The target is an XRE family transcriptional regulator, or possibly one domain of it, from a family known for binding DNA through a helix-turn-helix motif.

Target sequence: MPYSQDIIDKIGETPKSLGNQLGRWAIYHDFSVVRIAKALGVTRQTVYNWFLGKDIFPAYRDRAEWMLKILQSSHNAEDAWRKVCKDLNLEP

The binder is a nanobody, with this starting sequence: DVQLQASGGGSVQAGGSLRLSCVASQNISNFVSVGWYRQVPGSQRERVALIQRGRISYAGSVEGRFTISRDNAKNSIYLQMNNLKPEDSAVYYCRAFSLDSYWGQGTQVTVSS

Predicted starting complex, target first:
């Protein structure tokens, strides 16, 4: 599902953090919250809270950073998802 | 680093028309969203018209009267405003968003009855 402009506006006004940067790059590629939540083993609400600046629980920081690096080095959402699925041994 | 310049505001009688223009300093054709917002003193900025990845939407109060468009060759975004009403009076701002938000300086629209 595409990101609503209301959430885009909120994310764009939030100070940059690991989670907020993840959100900015997710929006940039139209990479869904569902895919992030699945890959990181958290709820969609947790992912949205990170985008809006909530601190990322230590157990998830390395995985969130890994996801951010994939998004930053990918051409589009499907390229990013392919890399995620390869790294996690998931079917595309 | 993206600079936006809005123009085309002015004074008009109710029922009149205005066309706003916004020129970007660089190519914004692949940005996540571009749009027009407006603000009346003492209120929050209101989204008026939006193009988000090719999908166009409008605030209910302007639908059928306003048309957003873009010219990618000119790095420009437009707002055609028809059948203007006094409640449309505001400062109008263009916005472009990708990883960061970029705002124009605003252009005043004043509609008198």
């Amino acid at each position: 599902m595409p990101y609503s402009q209301d959430i885009i506006d909120k994310i764009g006004e939030t100070p940059k953090s690991l989670g907020n940067q993840l959100g900015r790059w997710a929006i940039y590629h139209d990479f869904s919250v569902v895919r992030i939540a699945k890959a990181l083993g958290v709820t969609r609400q947790t992912v949205y809270n990170w985008f809006l600046g909530k601190d990322i629980f230590p157990a998830y920081r390395d995985r969130a950073e890994w996801m951010l690096k994939i998004l930053q080095s990918s051409h589009n959402a499907e390229d990013a998802w392919r890399k995620v699925c390869k790294d996690l041994n998931l079917e595309p | 680093d993206v600079q936006l310049q809005a123009s085309g505001g002015g004074s008009v009688q109710a029922g009149g028309s205005l066309r706003l223009s916004c020129v970007a300093s660089q190519n914004i054709s692949n940005f996540v969203s571009v749009g027009w917002y407006r603000q009346v003193p003492g209120s929050q900025r209101e989204r008026v018209a939006l193009i988000q990845r090719g999908r166009i939407s409008y605030a209910g109060s302007v639908e059928g009267r306003f048309t957003i468009s873009r010219d990618n060759a000119k790095n420009s975004i437009y707002l055609q405003m028809n059948n203007l009403k006094p409640e449309d009076s505001a400062v109008y701002y263009c916005r472009a968003f990708s990883l960061d938000s970029y705002w124009g300086q605003g252009t005043q629209v004043t509609v008198s009855s």

Numbering runs sequentially along each chain, without an antibody scheme. All structures and outcomes here come from computational prediction, and none is measured.

The site spans two helical stretches of the target and their neighboring loops. One helix presents Gln5, Ile8 and the acidic Asp6 and Asp9, which the nanobody meets largely with framework residues. The other presents Arg24, Trp25, Ile27 and Tyr28, which face the binder's CDR loops. Each design modifies the best one so far, the incumbent.

## Design 1: positions 99 and 100

Affinity after Leu99→Phe and Asp100→Asn, both in CDR3, is predicted to stand far below the incumbent's. Leu99 packs against the target's Arg24, Trp25 and Tyr28, while Phe loses Tyr28. Asp100 forms salt bridges with target Lys16 and Arg24, but neutral Asn only hydrogen-bonds to Arg24. Either loss could matter.

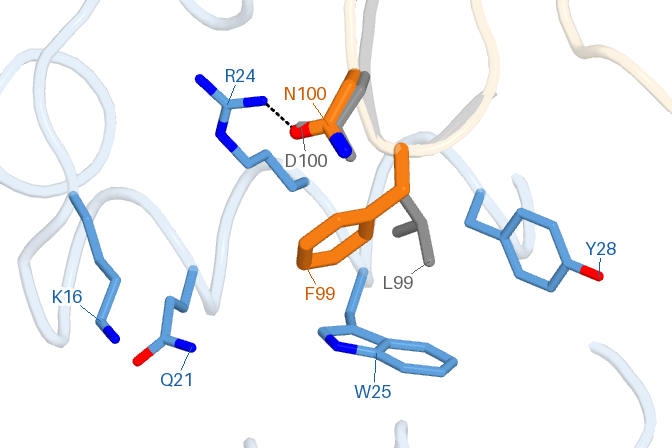
Leu99→Phe and Asp100→Asn near target Lys16, Arg24, Trp25 and Tyr28, with old side chains gray, new ones orange and target residues blue. Throughout, dashed lines are the polar contacts of just the one model drawn; the text follows the consensus of the predictions, so the two can differ.

## Design 2: positions 53 and 99

After Arg53→Phe in CDR2 and Leu99→Tyr, the binder shows a large predicted loss in affinity. Arg53 hydrogen-bonds to the backbone of target Ile27 and Tyr28, something a Phe side chain cannot do. The variant has no reliable docked structure, so its new contacts are unknown.

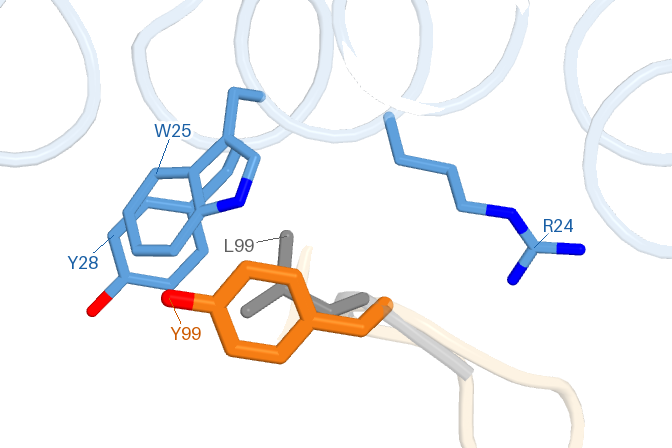
Leu99→Tyr laid onto the incumbent's pose, beside target Arg24, Trp25 and Tyr28.

## Design 3: positions 55 and 100

With Arg55→Lys in CDR2 and Asp100→Arg, predicted affinity decreases. Binder position 55 has little contact to lose, having only grazed target Pro2. The likelier cause is Arg100, which gives up both salt bridges and brings positive charge toward the target's positive Lys16 and Arg24.

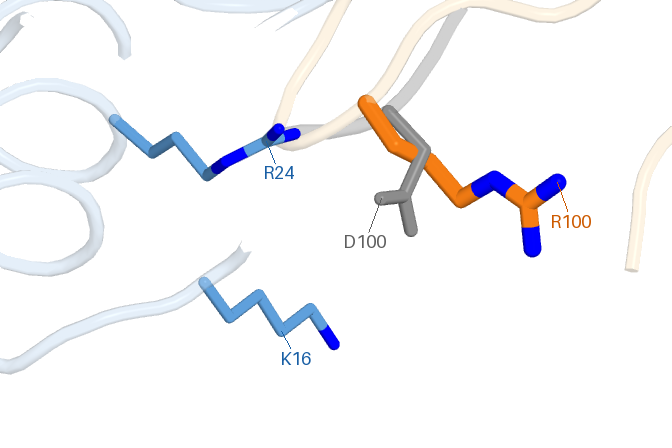
Asp100→Arg with target Lys16 and Arg24.

## Design 4: positions 33 and 52

Modelled affinity after Ser33→Thr in CDR1 and Gln52→Lys in CDR2 stands above the incumbent's. Lys keeps Gln's hydrogen bond to the backbone of target Tyr3, while Thr only brushes target Gln5, to which Ser was hydrogen-bonded. Binder Phe97 gains packing on target Gly12. These shifts don't clearly explain the gain, but both swaps carry forward.

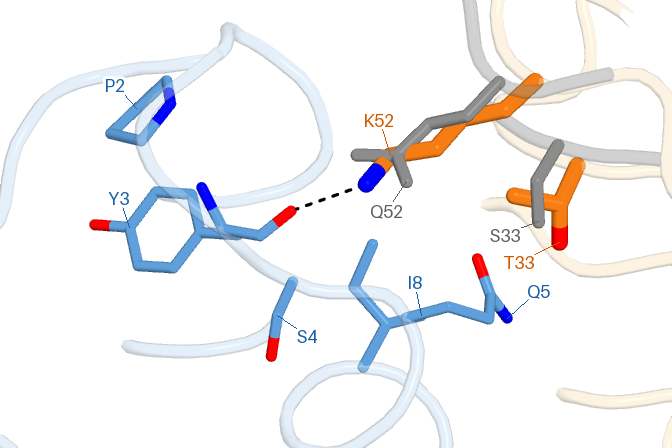
Ser33→Thr and Gln52→Lys near target Tyr3, Gln5 and Ile8.

## Design 5: positions 53 and 98

Arg53→Tyr with Ser98→Tyr in CDR3 brings an expected loss in affinity. Tyr53 packs on target Pro2 and Asp30 but keeps only the backbone bond to Ile27. Tyr98 packs on target Tyr28, which Ser hardly reached. Across the site, binder Tyr37 loses its hold on target Asp9, so the added packing may come at the expense of polar contacts.

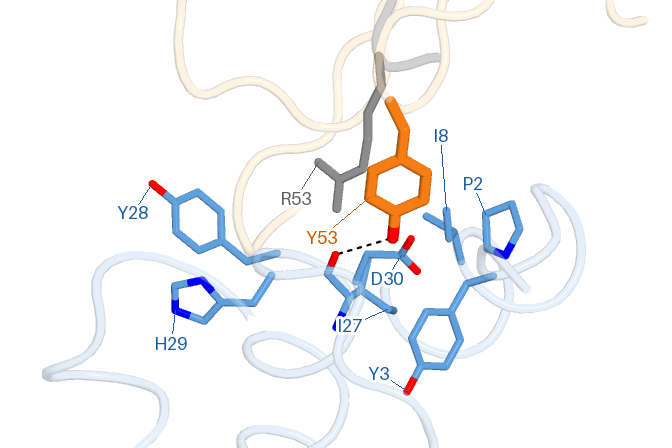
Arg53→Tyr with target Pro2, Ile27, Tyr28 and Asp30.

## Design 6: positions 53 and 99

Given Arg53→Trp and Leu99→Trp, predicted affinity falls sharply. No trustworthy pose emerges. Two bulky rings replace Arg's backbone bonds and Leu's fit against target Arg24, Trp25 and Tyr28, and either might be hard to accommodate.

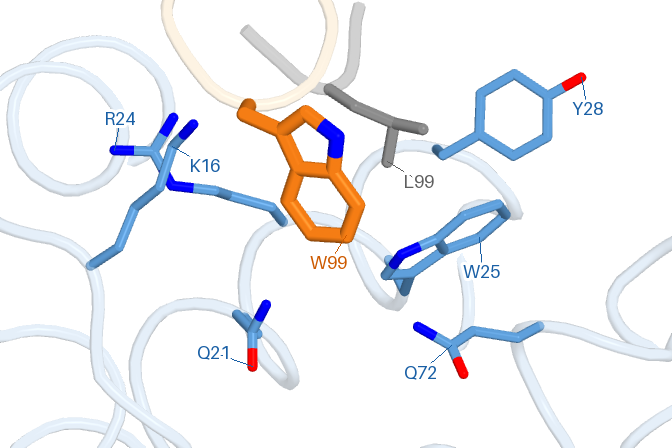
Leu99→Trp near target Arg24, Trp25 and Tyr28.

## Design 7: positions 32 and 97

Computed affinity after Val32→Met in CDR1 and Phe97→Val in CDR3 lies far below the incumbent's. Val32 normally rests on target Ile27, and Phe97 on target Ile8 and Gly12. Lengthening one side chain while shrinking the other may spoil this hydrophobic fit, though the variant's placement is too uncertain to tell.

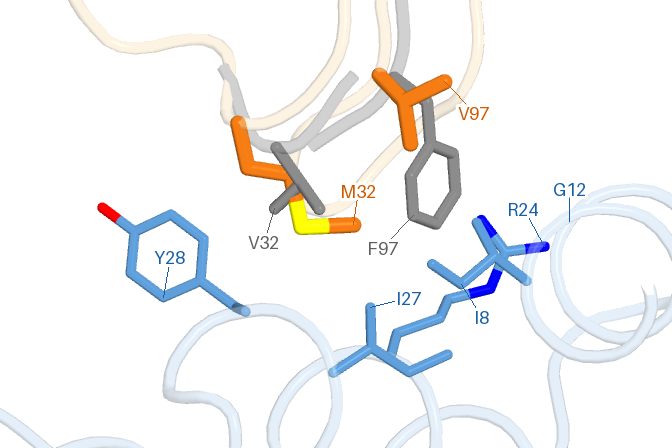
Val32→Met and Phe97→Val near target Ile8, Gly12 and Ile27.

## Design 8: positions 95 and 101

After the CDR3 swaps Arg95→Ser and Ser101→Thr, the binder shows a predicted gain in affinity. Ser95 abandons Arg's salt bridge with target Asp9, and Thr101, like Ser before it, only skims target Gly12. Binder Phe97 trades packing on target Gly12 for Ile27. The contacts offer no clear reason for the gain. Both swaps join the incumbent.

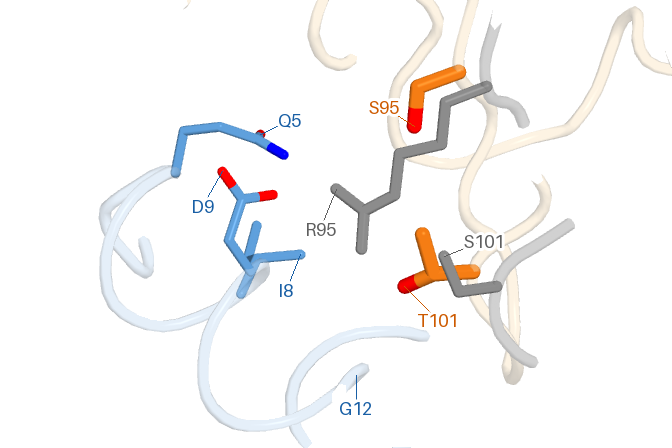
Arg95→Ser and Ser101→Thr with target Asp9 and Gly12.

## Design 9: positions 57 and 95

With Ser57→Thr in CDR2 and Ser95→Lys, predicted affinity stays about the same. Neither residue at binder position 57 makes lasting contact. Lys95 restores a salt bridge to target Asp9, while binder Arg53 loses packing on target Asp30. An extra charge pair apparently guarantees nothing, and neither swap is kept.

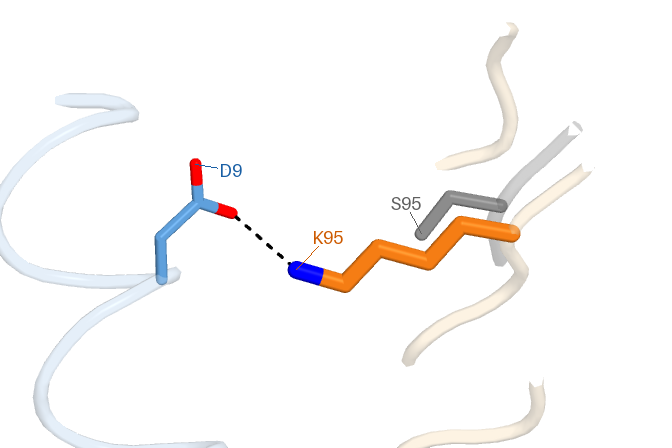
Ser95→Lys beside target Asp9.

## Design 10: positions 32 and 97

Affinity after Val32→Ile and Phe97→Trp is modelled far below the incumbent's. Trp packs on target Ile8 and Ile27 just as Phe does, and binder position 32 makes only glancing contact before and after. The contacts don't explain so large a drop, although the added bulk may fit poorly.

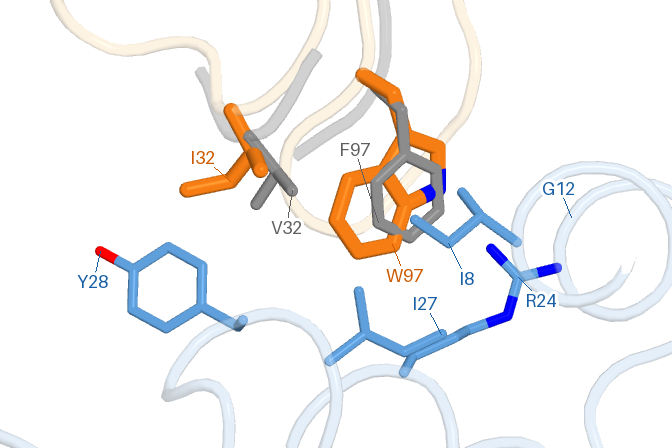
Val32→Ile and Phe97→Trp near target Ile8, Ile27 and Tyr28.

## Design 11: positions 33 and 99

After Thr33→Ile and Leu99→Val, the binder is expected to lose affinity. Ile33 packs on target Ile8, where Thr packed on Gln5. Val99 still reaches target Arg24, Trp25 and Tyr28 but loses Leu's main-chain hydrogen bond to Arg24. Binder Phe97 also moves from target Ile8 to Tyr28, suggesting a shifted CDR3.

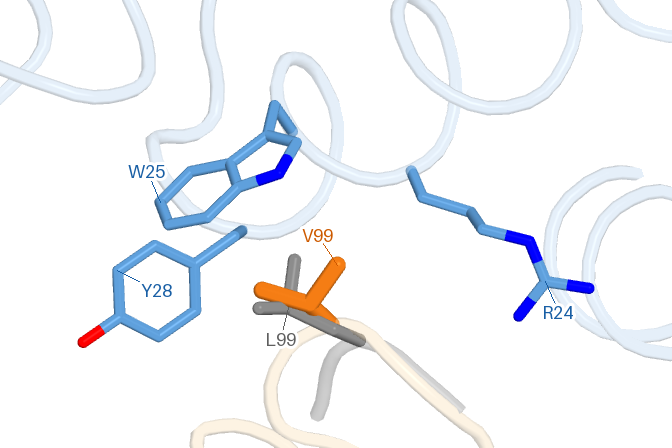
Leu99→Val against target Arg24, Trp25 and Tyr28.

## Design 12: positions 33 and 101

With Thr33→Ser and Thr101→Ala, computed affinity holds roughly steady. Ser33 hydrogen-bonds to target Gln5 in place of Thr's packing, and Ala101 remains at the fringe near target Gly12. Both positions seem to tolerate these small residues, and the incumbent stays.

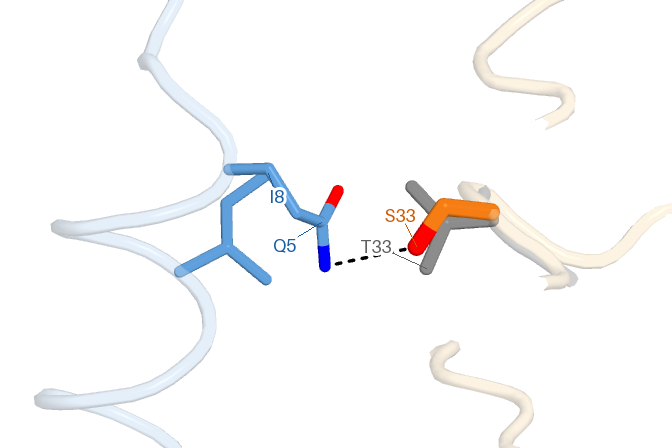
Thr33→Ser near target Gln5 and Ile8.

## Design 13: positions 33 and 53

Predicted affinity after Thr33→Arg and Arg53→Phe stands far below the incumbent's, and the complex has no dependable pose. A long Arg may crowd the spot where Thr meets target Gln5. Phe again removes the side chain that bonds to the backbone of target Ile27 and Tyr28.

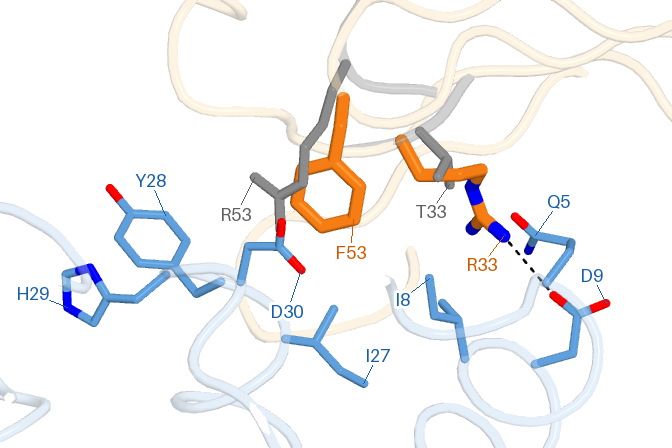
Thr33→Arg and Arg53→Phe near target Gln5, Ile27, Tyr28 and Asp30.

## Design 14: positions 52 and 101

Lys52→Arg with Thr101→Ala brings a large modelled loss in affinity. No convincing arrangement is found. Because Ala101 was tolerated in design 12, suspicion falls on Arg52. It keeps the charge, but its broader tip may not fit where Lys bonds to the backbone of target Tyr3.

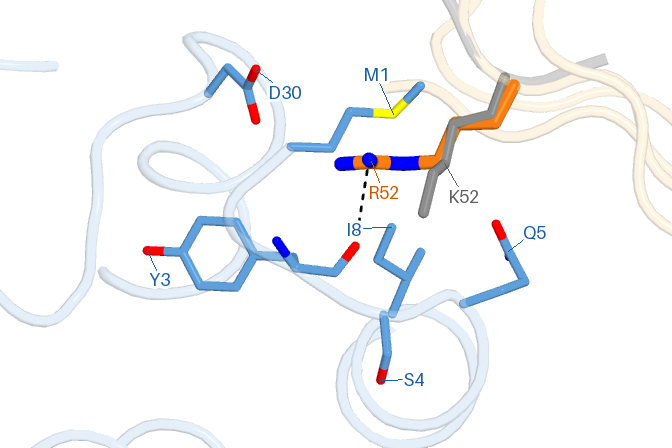
Lys52→Arg near target Tyr3, Gln5 and Ile8.

## Design 15: positions 50 and 95

Given Leu50→Trp in CDR2 and Ser95→Lys, predicted affinity increases. Trp packs on target Gln5 as Leu did, but offers a broader face, and Lys95 adds the salt bridge to target Asp9. Binder Lys52 also gains packing on target Ile8. Lys95 brought no net gain in design 9, which points to Trp50 or the combination. Both swaps carry forward.

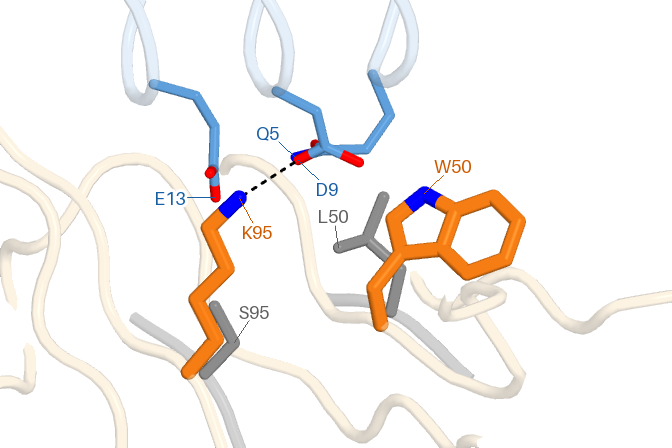
Leu50→Trp and Ser95→Lys with target Gln5 and Asp9.

## Design 16: positions 53 and 99

Affinity after Arg53→Pro and Leu99→Tyr is predicted to fall below the incumbent's. Tyr99 preserves Leu's contacts with target Arg24, Trp25 and Tyr28. Pro53 packs on target Met1 but forfeits the backbone bonds to Ile27 and Tyr28, making it the likelier cause. Binder Thr33 also loses a hydrogen bond to target Gln5.

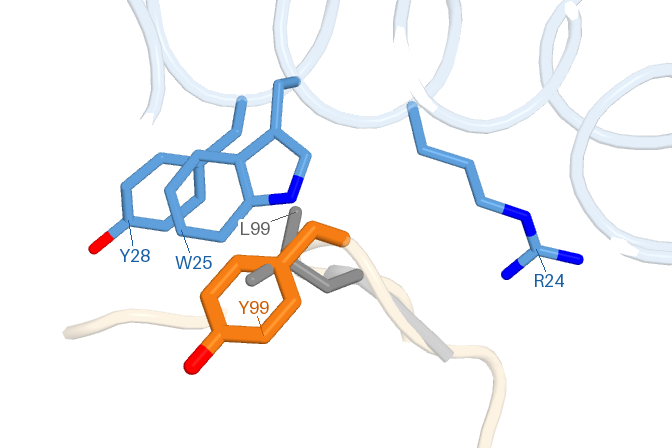
Leu99→Tyr against target Arg24, Trp25 and Tyr28.

## What the target wants

Design 15 is the overall best, with a confidently modelled interface and predicted affinity far above the start. It carries Ser33→Thr, Leu50→Trp, Gln52→Lys, Arg95→Lys and Ser101→Thr.

Final sequence: DVQLQASGGGSVQAGGSLRLSCVASQNISNFVTVGWYRQVPGSQRERVAWIKRGRISYAGSVEGRFTISRDNAKNSIYLQMNNLKPEDSAVYYCKAFSLDTYWGQGTQVTVSS

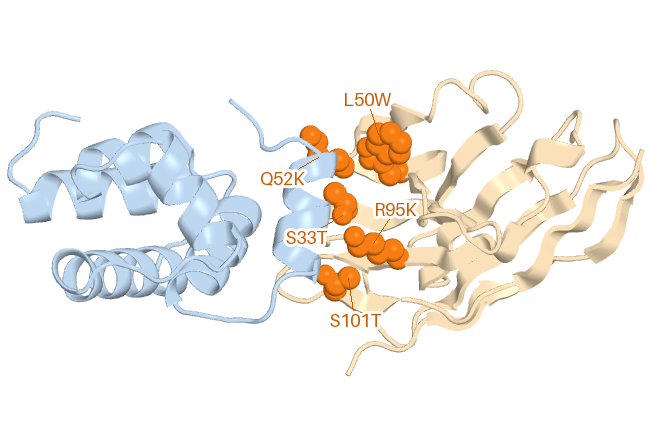
The final complex, with the target pale blue, the binder pale orange and side chains that differ from the start as orange spheres.

The predictions favor matching charge at both ends of the site. The binder's acidic Asp100 meets target Lys16 and Arg24, while its basic Arg47 meets Asp6 and Asp9. Binder Tyr37 and Lys95 also engage Asp9, although the salt bridge from position 95 looks optional. Tyr37 and Arg47 were never varied.

Between these ends, the predictions favor closely sized hydrophobic residues: binder Val32 on target Ile27, Phe97 across Ile8, Gly12 and Ile27, and Leu99 against Arg24, Trp25 and Tyr28. Around target Gln5, they favor Trp at binder position 50 and a small Thr or Ser at 33. Binder Lys52 and Arg53 supply hydrogen bonds to the target's backbone.

The changes to avoid, by these predictions, are replacing binder Arg53 with a ring, removing Asp100's charge, putting Arg at 33 or 52, and resizing residues 32, 97 or 99. Because swaps came in pairs, each warning is an inference, best supported where the pattern repeats, as it does at position 53.